User: The target is the RCK C-terminal domain of the uncharacterized transporter BT_0500 from Bacteroides thetaiotaomicron.

Target sequence: REEGELPLDKTQEIESLLLTKKDMINKQLGDLNLQKNFGCTVTRVRRSGIDLSPSPDLALKFGDKLMVVGEKEGIKGVARLLGN

Starting nanobody sequence: DVQLVESGGGLVQPGGSLRLSCAASGRTFSINAMGWFRQAPGKEREFIGAIVLEWGFRYYALSEYGRFTISRDNSKNTLYLQMNSLRPEDTAVYYCAARDGYGVSYTEFYDYWGQGTLVTVSS

Backbone model:
């Protein structure tokens, strides 16, 4: 959505990440437990120009674009996990 | 290459308002974020806010939230910074920046930078 906005404190980051790690293809977003494992939340997913709901049962595909919010070190971990 | 050109800086009284513009040109199709930074004399460069172009999502440094607003004219590849309730502490050179690529913090690293435009807030 184009109209969203958010104030960030110094401990939070937003990144756009691209799924390119083969091991993550077809895994469900909820099974990655990003909040528990990294303190991060996926707020948006886009696939081939179409917005998808970042629900726990969303199966990830190569080339998915994800917007991720969390603390800097957690985001670095998620980025590595997804192939960035 | 991408070229960024800021304009709209100048002298303004405390409490005043000013709108900065940043025109982007060149190979802009890969740009996925644009942002505003500033650097006051003797201080480090400071992030103000950015827009994530893929979703049009805007975000701001908490200290500036509510006074500064980022907007974009999609048809002209132009980014704006509306600054309200200006204070002498806002005196700085303001920079527009843009990035291409993923996995890099939208608050830290940008690939392309404009020359800057000076804003002076003084009575």
């Amino acid at each position: 959505r184009e109209e969203g906005e958010l104030p960030l404190d110094k401990t939070q980051e937003i990144e756009s990440l691209l799924l390119t790690k083969k091991d993550m293809i077809n895994k469900q977003l909820g099974d990655l437990n990003l909040q528990k494992n990294f303190g991060c939340t996926v707020t948006r997913v886009r696939r081939s120009g179409i917005d998808l709901s970042p629900s726990p049962d969303l199966a990830l595909k190569f080339g998915d674009k994800l917007m991720v919010v969390g603390e800097k070190e957690g985001i670095k971990g998620v980025a590595r996990l997804l192939g960035n | 290459d991408v070229q960024l050109v800021e304009s709209g800086g100048g002298l303004v009284q405390p409490g005043g308002s000013l709108r900065l513009s940043c025109a982007a040109s060149g190979r802009t199709f890969s740009i996925n974020a644009m942002g505003w930074f500033r650097q006051a004399p003797g201080k480090e460069r400071e992030f103000i806010g950015a827009i994530v172009l893929e979703w049009g999502f805007r975000y701001y440094a908490l200290s500036e939230y509510g006074r500064f607003t980022i907007s974009r004219d999609n048809s002209k590849n132009t980014l704006y910074l509306q600054m309200n309730s200006l204070r002498p502490e806002d005196t700085a050179v303001y920079y527009c920046a843009a990035r291409d690529g993923y996995g890099v913090s939208y608050t830290e690293f940008y690939d392309y930078w404009g020359q800057g435009t000076l804003v002076t807030v003084s009575s």

Expert: All structures and binding outcomes here come from computation, not measurement.

User: What do Phe57His in the nanobody's CDR2 and Tyr106Ile and Thr107Asn in CDR3 do?

Expert: This mutant ranks worse than the start, which remains the running best. Phe57 lies against target Gly4, Glu5, Leu6, Ile14, Arg44 and Met67, Tyr106 hydrogen-bonds to target Ser16, and Thr107 only grazes the surface. The mutant cannot be placed reliably, so its contacts are unknown. Histidine may be too polar for that partly hydrophobic patch, but any of the replacements could be responsible.

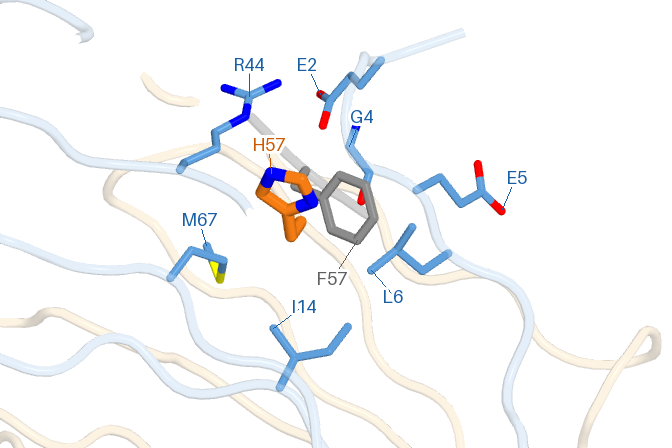
Phe57His, with the old side chain gray, the new one orange, and target residues including Leu6, Arg44 and Met67 blue. In every panel, a dashed line is a polar contact in that particular model; a bond that most other predictions lack is treated as absent in the text.

User: What about Glu54Tyr, Trp55Asp and Val104Tyr?

Expert: By the model, this one is less likely to bind. In CDR2, Glu54 forms salt bridges with target Arg46 and Lys65, while Trp55 rests against both and against target Arg44 and Met67. Val104 in CDR3 is peripheral. No dependable complex emerges, perhaps because aspartate, despite its complementary charge, cannot cover those long side chains as tryptophan does.

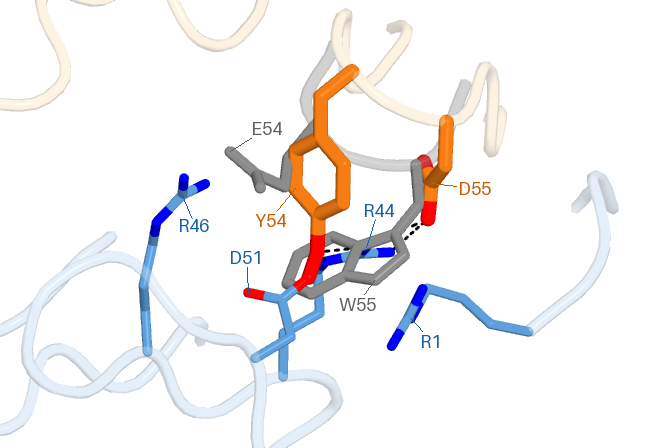
Trp55Asp and Glu54Tyr near target Arg44, Arg46 and Asp51, with the old binder overlaid on the new pose.

User: And Glu54Trp, Phe57Trp and Arg58Ser?

Expert: The combination is inferior to the start by the score, and its placement is uncertain. It removes Glu54's charge, enlarges the ring at 57, and alters Arg58, whose backbone pairs with target Gly4 and Leu6. These effects cannot be separated.

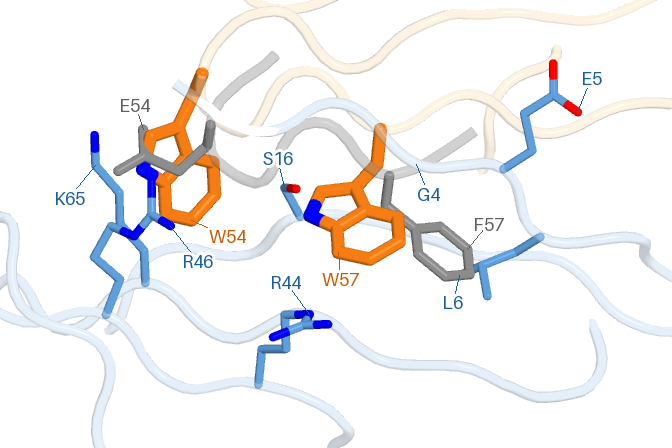
Phe57Trp and Glu54Trp with target Leu6, Arg44, Arg46 and Lys65.

User: How do Glu54Asp, Ser105Tyr and Phe109Tyr fare?

Expert: They rank better and become the running best. The pose shifts. Asp54 keeps the backbone hydrogen bond to target Arg46 but lacks glutamate's salt bridges here. In CDR3, position 105 trades a backbone hydrogen bond to target Glu15 for contact with target Leu8, Asp9 and Lys10. Tyr109 hydrogen-bonds to target Glu13, where phenylalanine had no steady partner, and framework Phe47 now reaches target Leu8. The new CDR3 contacts may explain the gain, though no replacement is isolated.

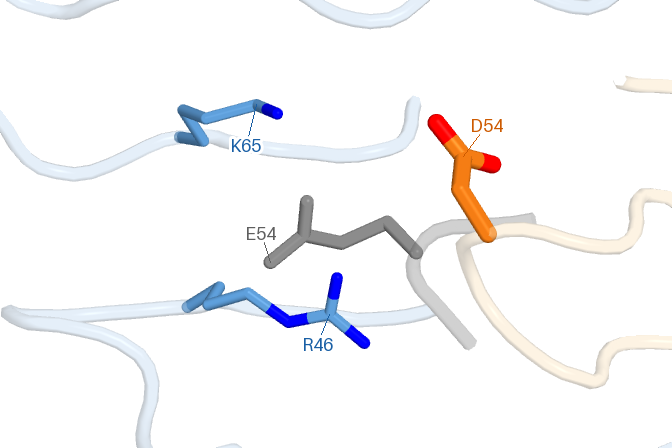
Glu54Asp beside target Arg46 and Lys65.

User: On that design, what does Tyr102Ile do?

Expert: It is predicted to be very harmful. Tyr102, in CDR3, leans on target Ile14 and Ser16, and with isoleucine the nanobody has no well-defined position. The branched side chain may fit poorly in the loop as it stands, but the contacts do not explain so large a drop.

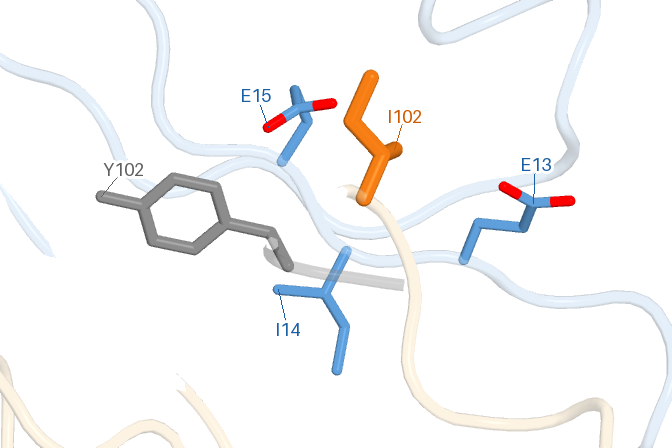
Tyr102Ile near target Glu13, Ile14 and Glu15, with the old binder overlaid on the new pose.

User: What about Arg58Ser alone?

Expert: It ranks far worse, leaving no trustworthy complex. In the running best, Arg58 adds a salt bridge with target Glu3 to its backbone pairing. Serine lacks the charge and may also hold the extended, strand-like backbone less well.

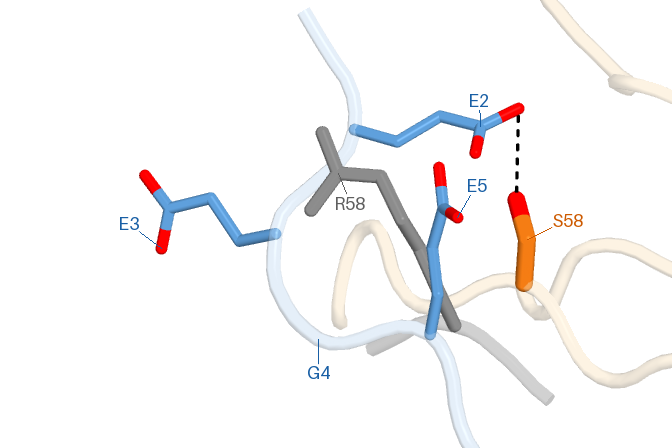
Arg58Ser with target Glu2, Glu3, Gly4 and Glu5.

User: And Tyr105Met?

Expert: The model makes this mutant much less likely to bind and cannot settle its position. Tyr105 spreads across target Leu8, Asp9 and Lys10. A flat ring with a polar tip plausibly suits this mixed surface better than flexible methionine.

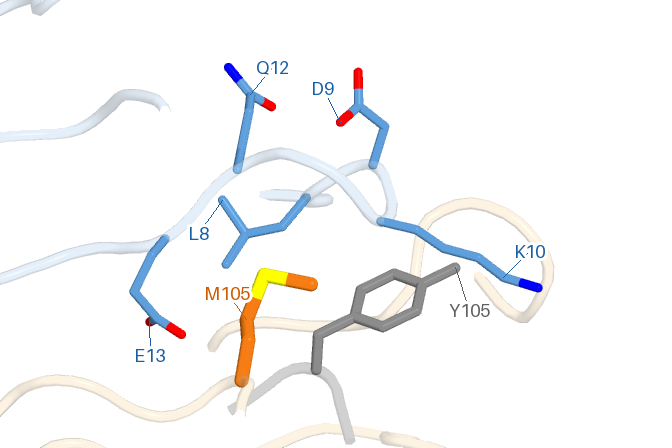
Tyr105Met with target Leu8, Asp9 and Lys10.

User: What happens with Val52Ile, Phe57Leu and Tyr105Arg?

Expert: The result is far inferior by the score. Val52 in CDR2 touches target Met67, as does Phe57. The new contacts are uncertain, but losing aromatic rings at both 57 and 105 could weaken two separate parts of the predicted interface.

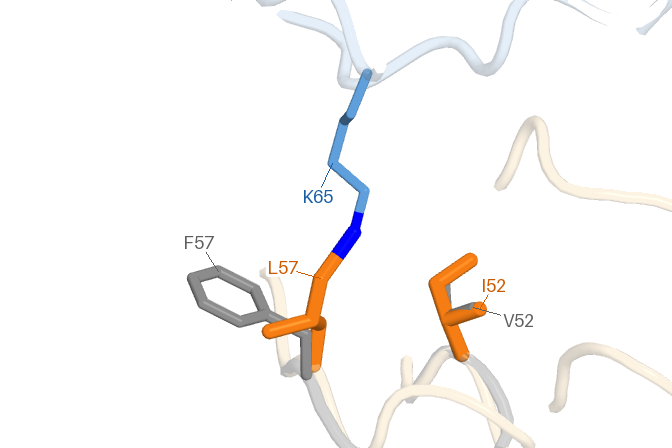
Phe57Leu and Val52Ile with target Lys65, the old binder overlaid on the new pose.

User: How about Trp55Val?

Expert: This replacement is predicted to be very harmful, and no clear binding mode survives. Trp55 spans target Ser16, Arg44, Val45, Arg46, Lys65 and Met67. Valine is hydrophobic but small, suggesting that the site needs a broad ring, which can lie along arginine and lysine side chains.

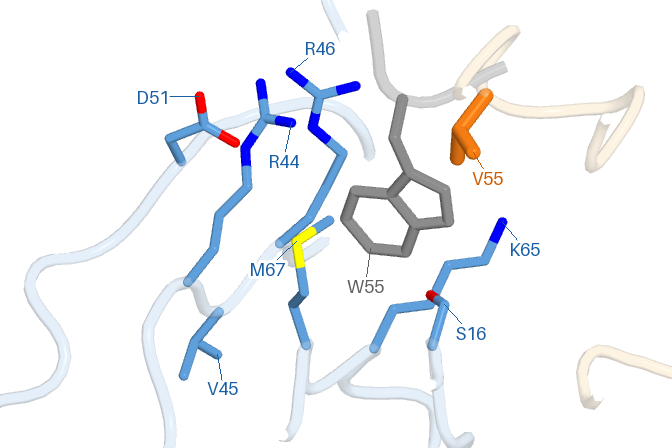
Trp55Val with target Arg44, Arg46, Lys65 and Met67.

User: And Val52Tyr, Asp54Trp and Gly56Tyr?

Expert: Together they rank far worse. Val52 sits against target Met67, Asp54's backbone bonds to target Arg46, and Gly56 skims target Glu3, Gly4 and Arg44. Three bulky rings may overcrowd CDR2, although there is no reliable structure to confirm it.

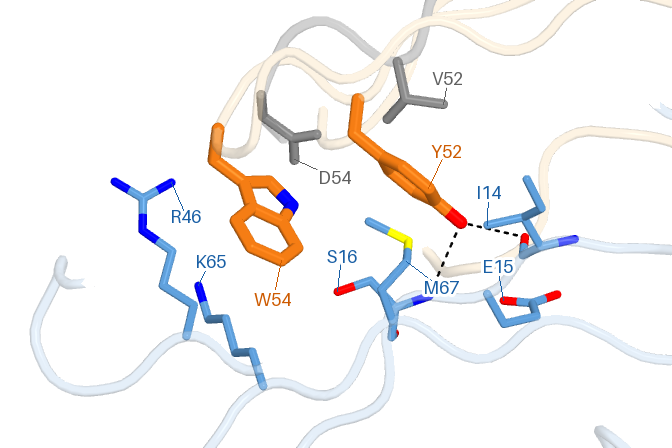
Asp54Trp and Val52Tyr with target Arg46, Lys65 and Met67.

User: What do Tyr59Trp, Tyr102Ile and Gly103Ser do?

Expert: This mutant is superior by the score and becomes the running best. Trp59 in CDR2 covers the same target residues as tyrosine: Leu6, Leu8, Ile14 and Val69. Ile102 lies along target Ile14, Glu15 and Ser16, and Ser103 hydrogen-bonds to the backbone of target Ile14, which glycine hardly reached. The backbones of Trp55 and Gly56 gain bonds to target Arg44, while Arg58 loses its bridge to target Glu3. Since Tyr102Ile alone ranks far worse, its effect evidently depends on its companions.

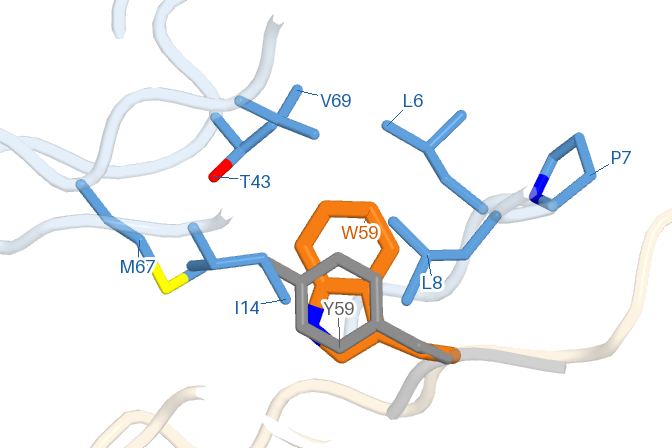
Tyr59Trp with target Leu6, Leu8, Ile14 and Val69.

User: From there, what about Asp54Glu, Phe57Tyr and Ile102Val?

Expert: Binding becomes much less likely, by the model. Position 54 switches its salt bridge from target Arg46 to Lys65, Tyr57 loses target Thr43, and the smaller Val102 retains only target Glu15. The backbone bonds to target Arg44 also go. These losses may outweigh gains such as Trp55's hydrogen bond to target Ser16, but no single replacement can be blamed.

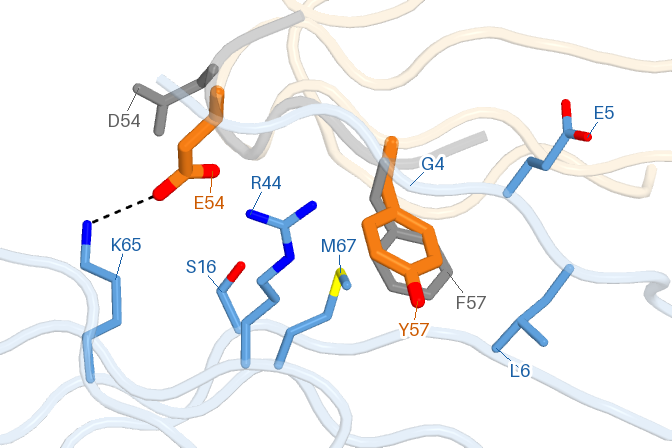
Phe57Tyr and Asp54Glu with target Leu6, Arg44, Lys65 and Met67.

User: What if Trp59Tyr restores the tyrosine?

Expert: It is predicted to be harmless, ranking about the same, so the running best keeps Trp59. Either ring covers the same hydrophobic target patch. This mutant also differs from the lone Tyr102Ile mutant only by Gly103Ser, which points to Ser103 as what makes Ile102 acceptable, possibly through its hydrogen bond.

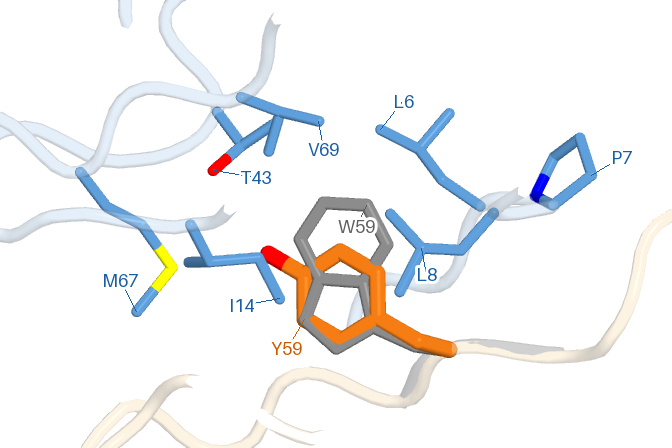
Trp59Tyr with target Leu6, Leu8, Ile14 and Val69.

User: How do Phe57Leu, Arg58Trp and Tyr105His compare?

Expert: They rank far worse, with no convincing docked arrangement. The mutant gives up Phe57's ring, Arg58's current salt bridge with target Glu5, and Tyr105's larger ring against target Leu8 to Lys10. Each loss could contribute.

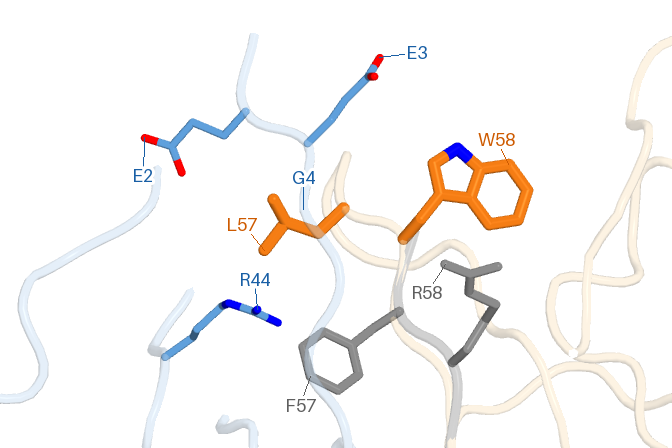
Phe57Leu and Arg58Trp near target Glu3, Gly4 and Arg44, with the old binder overlaid on the new pose.

User: And Gly56Asn?

Expert: This replacement is predicted to be helpful and joins the running best. Asn56 keeps the backbone pairing with target Gly4 and loses the bond to target Arg44, but it hydrogen-bonds to the backbone of target Arg1 and touches target Glu3. Salt bridges also appear from Asp54 to target Lys65 and from Arg58 to target Glu3. A modest polar side chain may help secure the loop that begins the target chain.

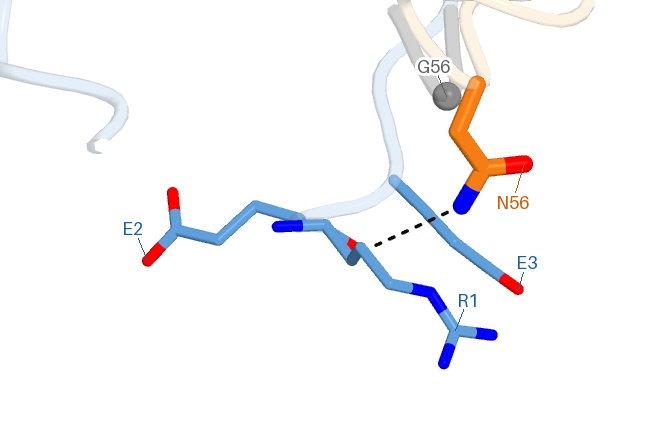
Gly56Asn with target Arg1, Glu2 and Glu3.

User: What about Phe57Trp, Arg58His and Trp59Met?

Expert: By the score, that mutant is far inferior. These residues form the stretch running alongside target Gly4 to Leu8, with both rings reaching target Leu6 and Met67. The new geometry is unresolved, but reshaping that hydrophobic fit while removing arginine's salt bridges is a plausible cause.

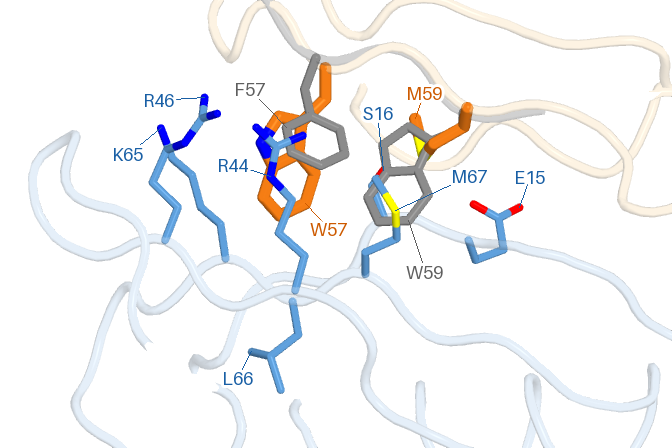
Phe57Trp and Trp59Met near target Arg44, Lys65 and Met67, with the old binder overlaid on the new pose.

User: And Arg58Thr?

Expert: It probably ranks worse, so Arg58 stays. Threonine preserves the backbone pairing with target Gly4 and Leu6, consistent with its liking for strands, but loses the salt bridges to target Glu3 and Glu5. Farther away, Ser103 loses its hydrogen bonds to target Glu13 and Ile14.

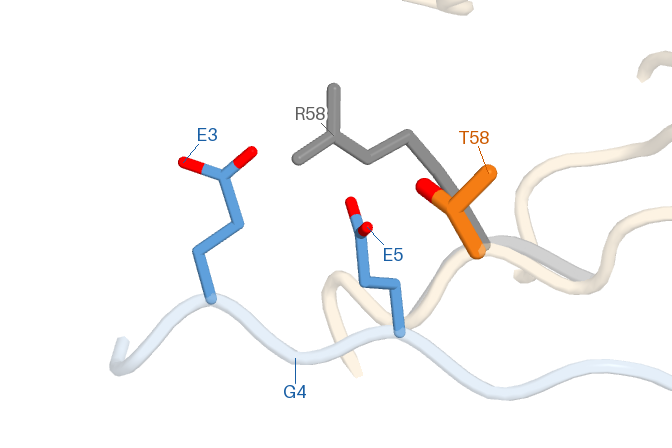
Arg58Thr with target Glu3, Gly4 and Glu5.

User: Which design is best overall?

Expert: The one carrying Glu54Asp, Gly56Asn, Tyr59Trp, Tyr102Ile, Gly103Ser, Ser105Tyr and Phe109Tyr. It ranks far better than the start, and its interface is predicted with moderate confidence.

Final sequence: DVQLVESGGGLVQPGGSLRLSCAASGRTFSINAMGWFRQAPGKEREFIGAIVLDWNFRWYALSEYGRFTISRDNSKNTLYLQMNSLRPEDTAVYYCAARDGISVYYTEYYDYWGQGTLVTVSS

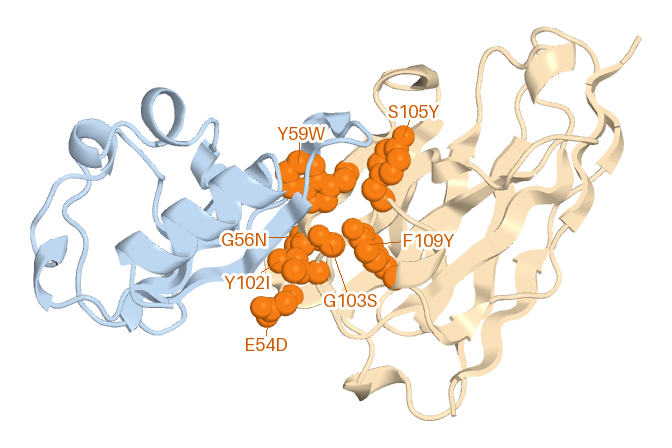
The final complex, with the target pale blue, the binder pale orange, and side chains that differ from the start as orange spheres.

User: What does this target want from a binder?

Expert: The predictions favor backbone pairing of nanobody positions 56, 58, 60 and 62 with the target strand from Gly4 to Leu8, flanked by aromatic side chains. Trp55 covers target Arg44, Arg46, Lys65 and Met67, Phe57 meets target Leu6 and Met67, and either tryptophan or tyrosine serves at 59. Around them, the preferred design has Asp54 near the target's basic residues, Asn56 at its opening loop and Arg58 by its Glu3 and Glu5.

In CDR3, they favor Tyr105 against target Leu8 to Lys10, with the hydroxyl-bearing Ser103 and Tyr109 near target Glu13. They disfavor valine at 55, methionine at 105, serine and probably threonine at 58, and Ile102 beside Gly103. Replacing Phe57 or crowding 52, 54 and 56 with rings also looks unfavorable, though that evidence comes only from combined replacements.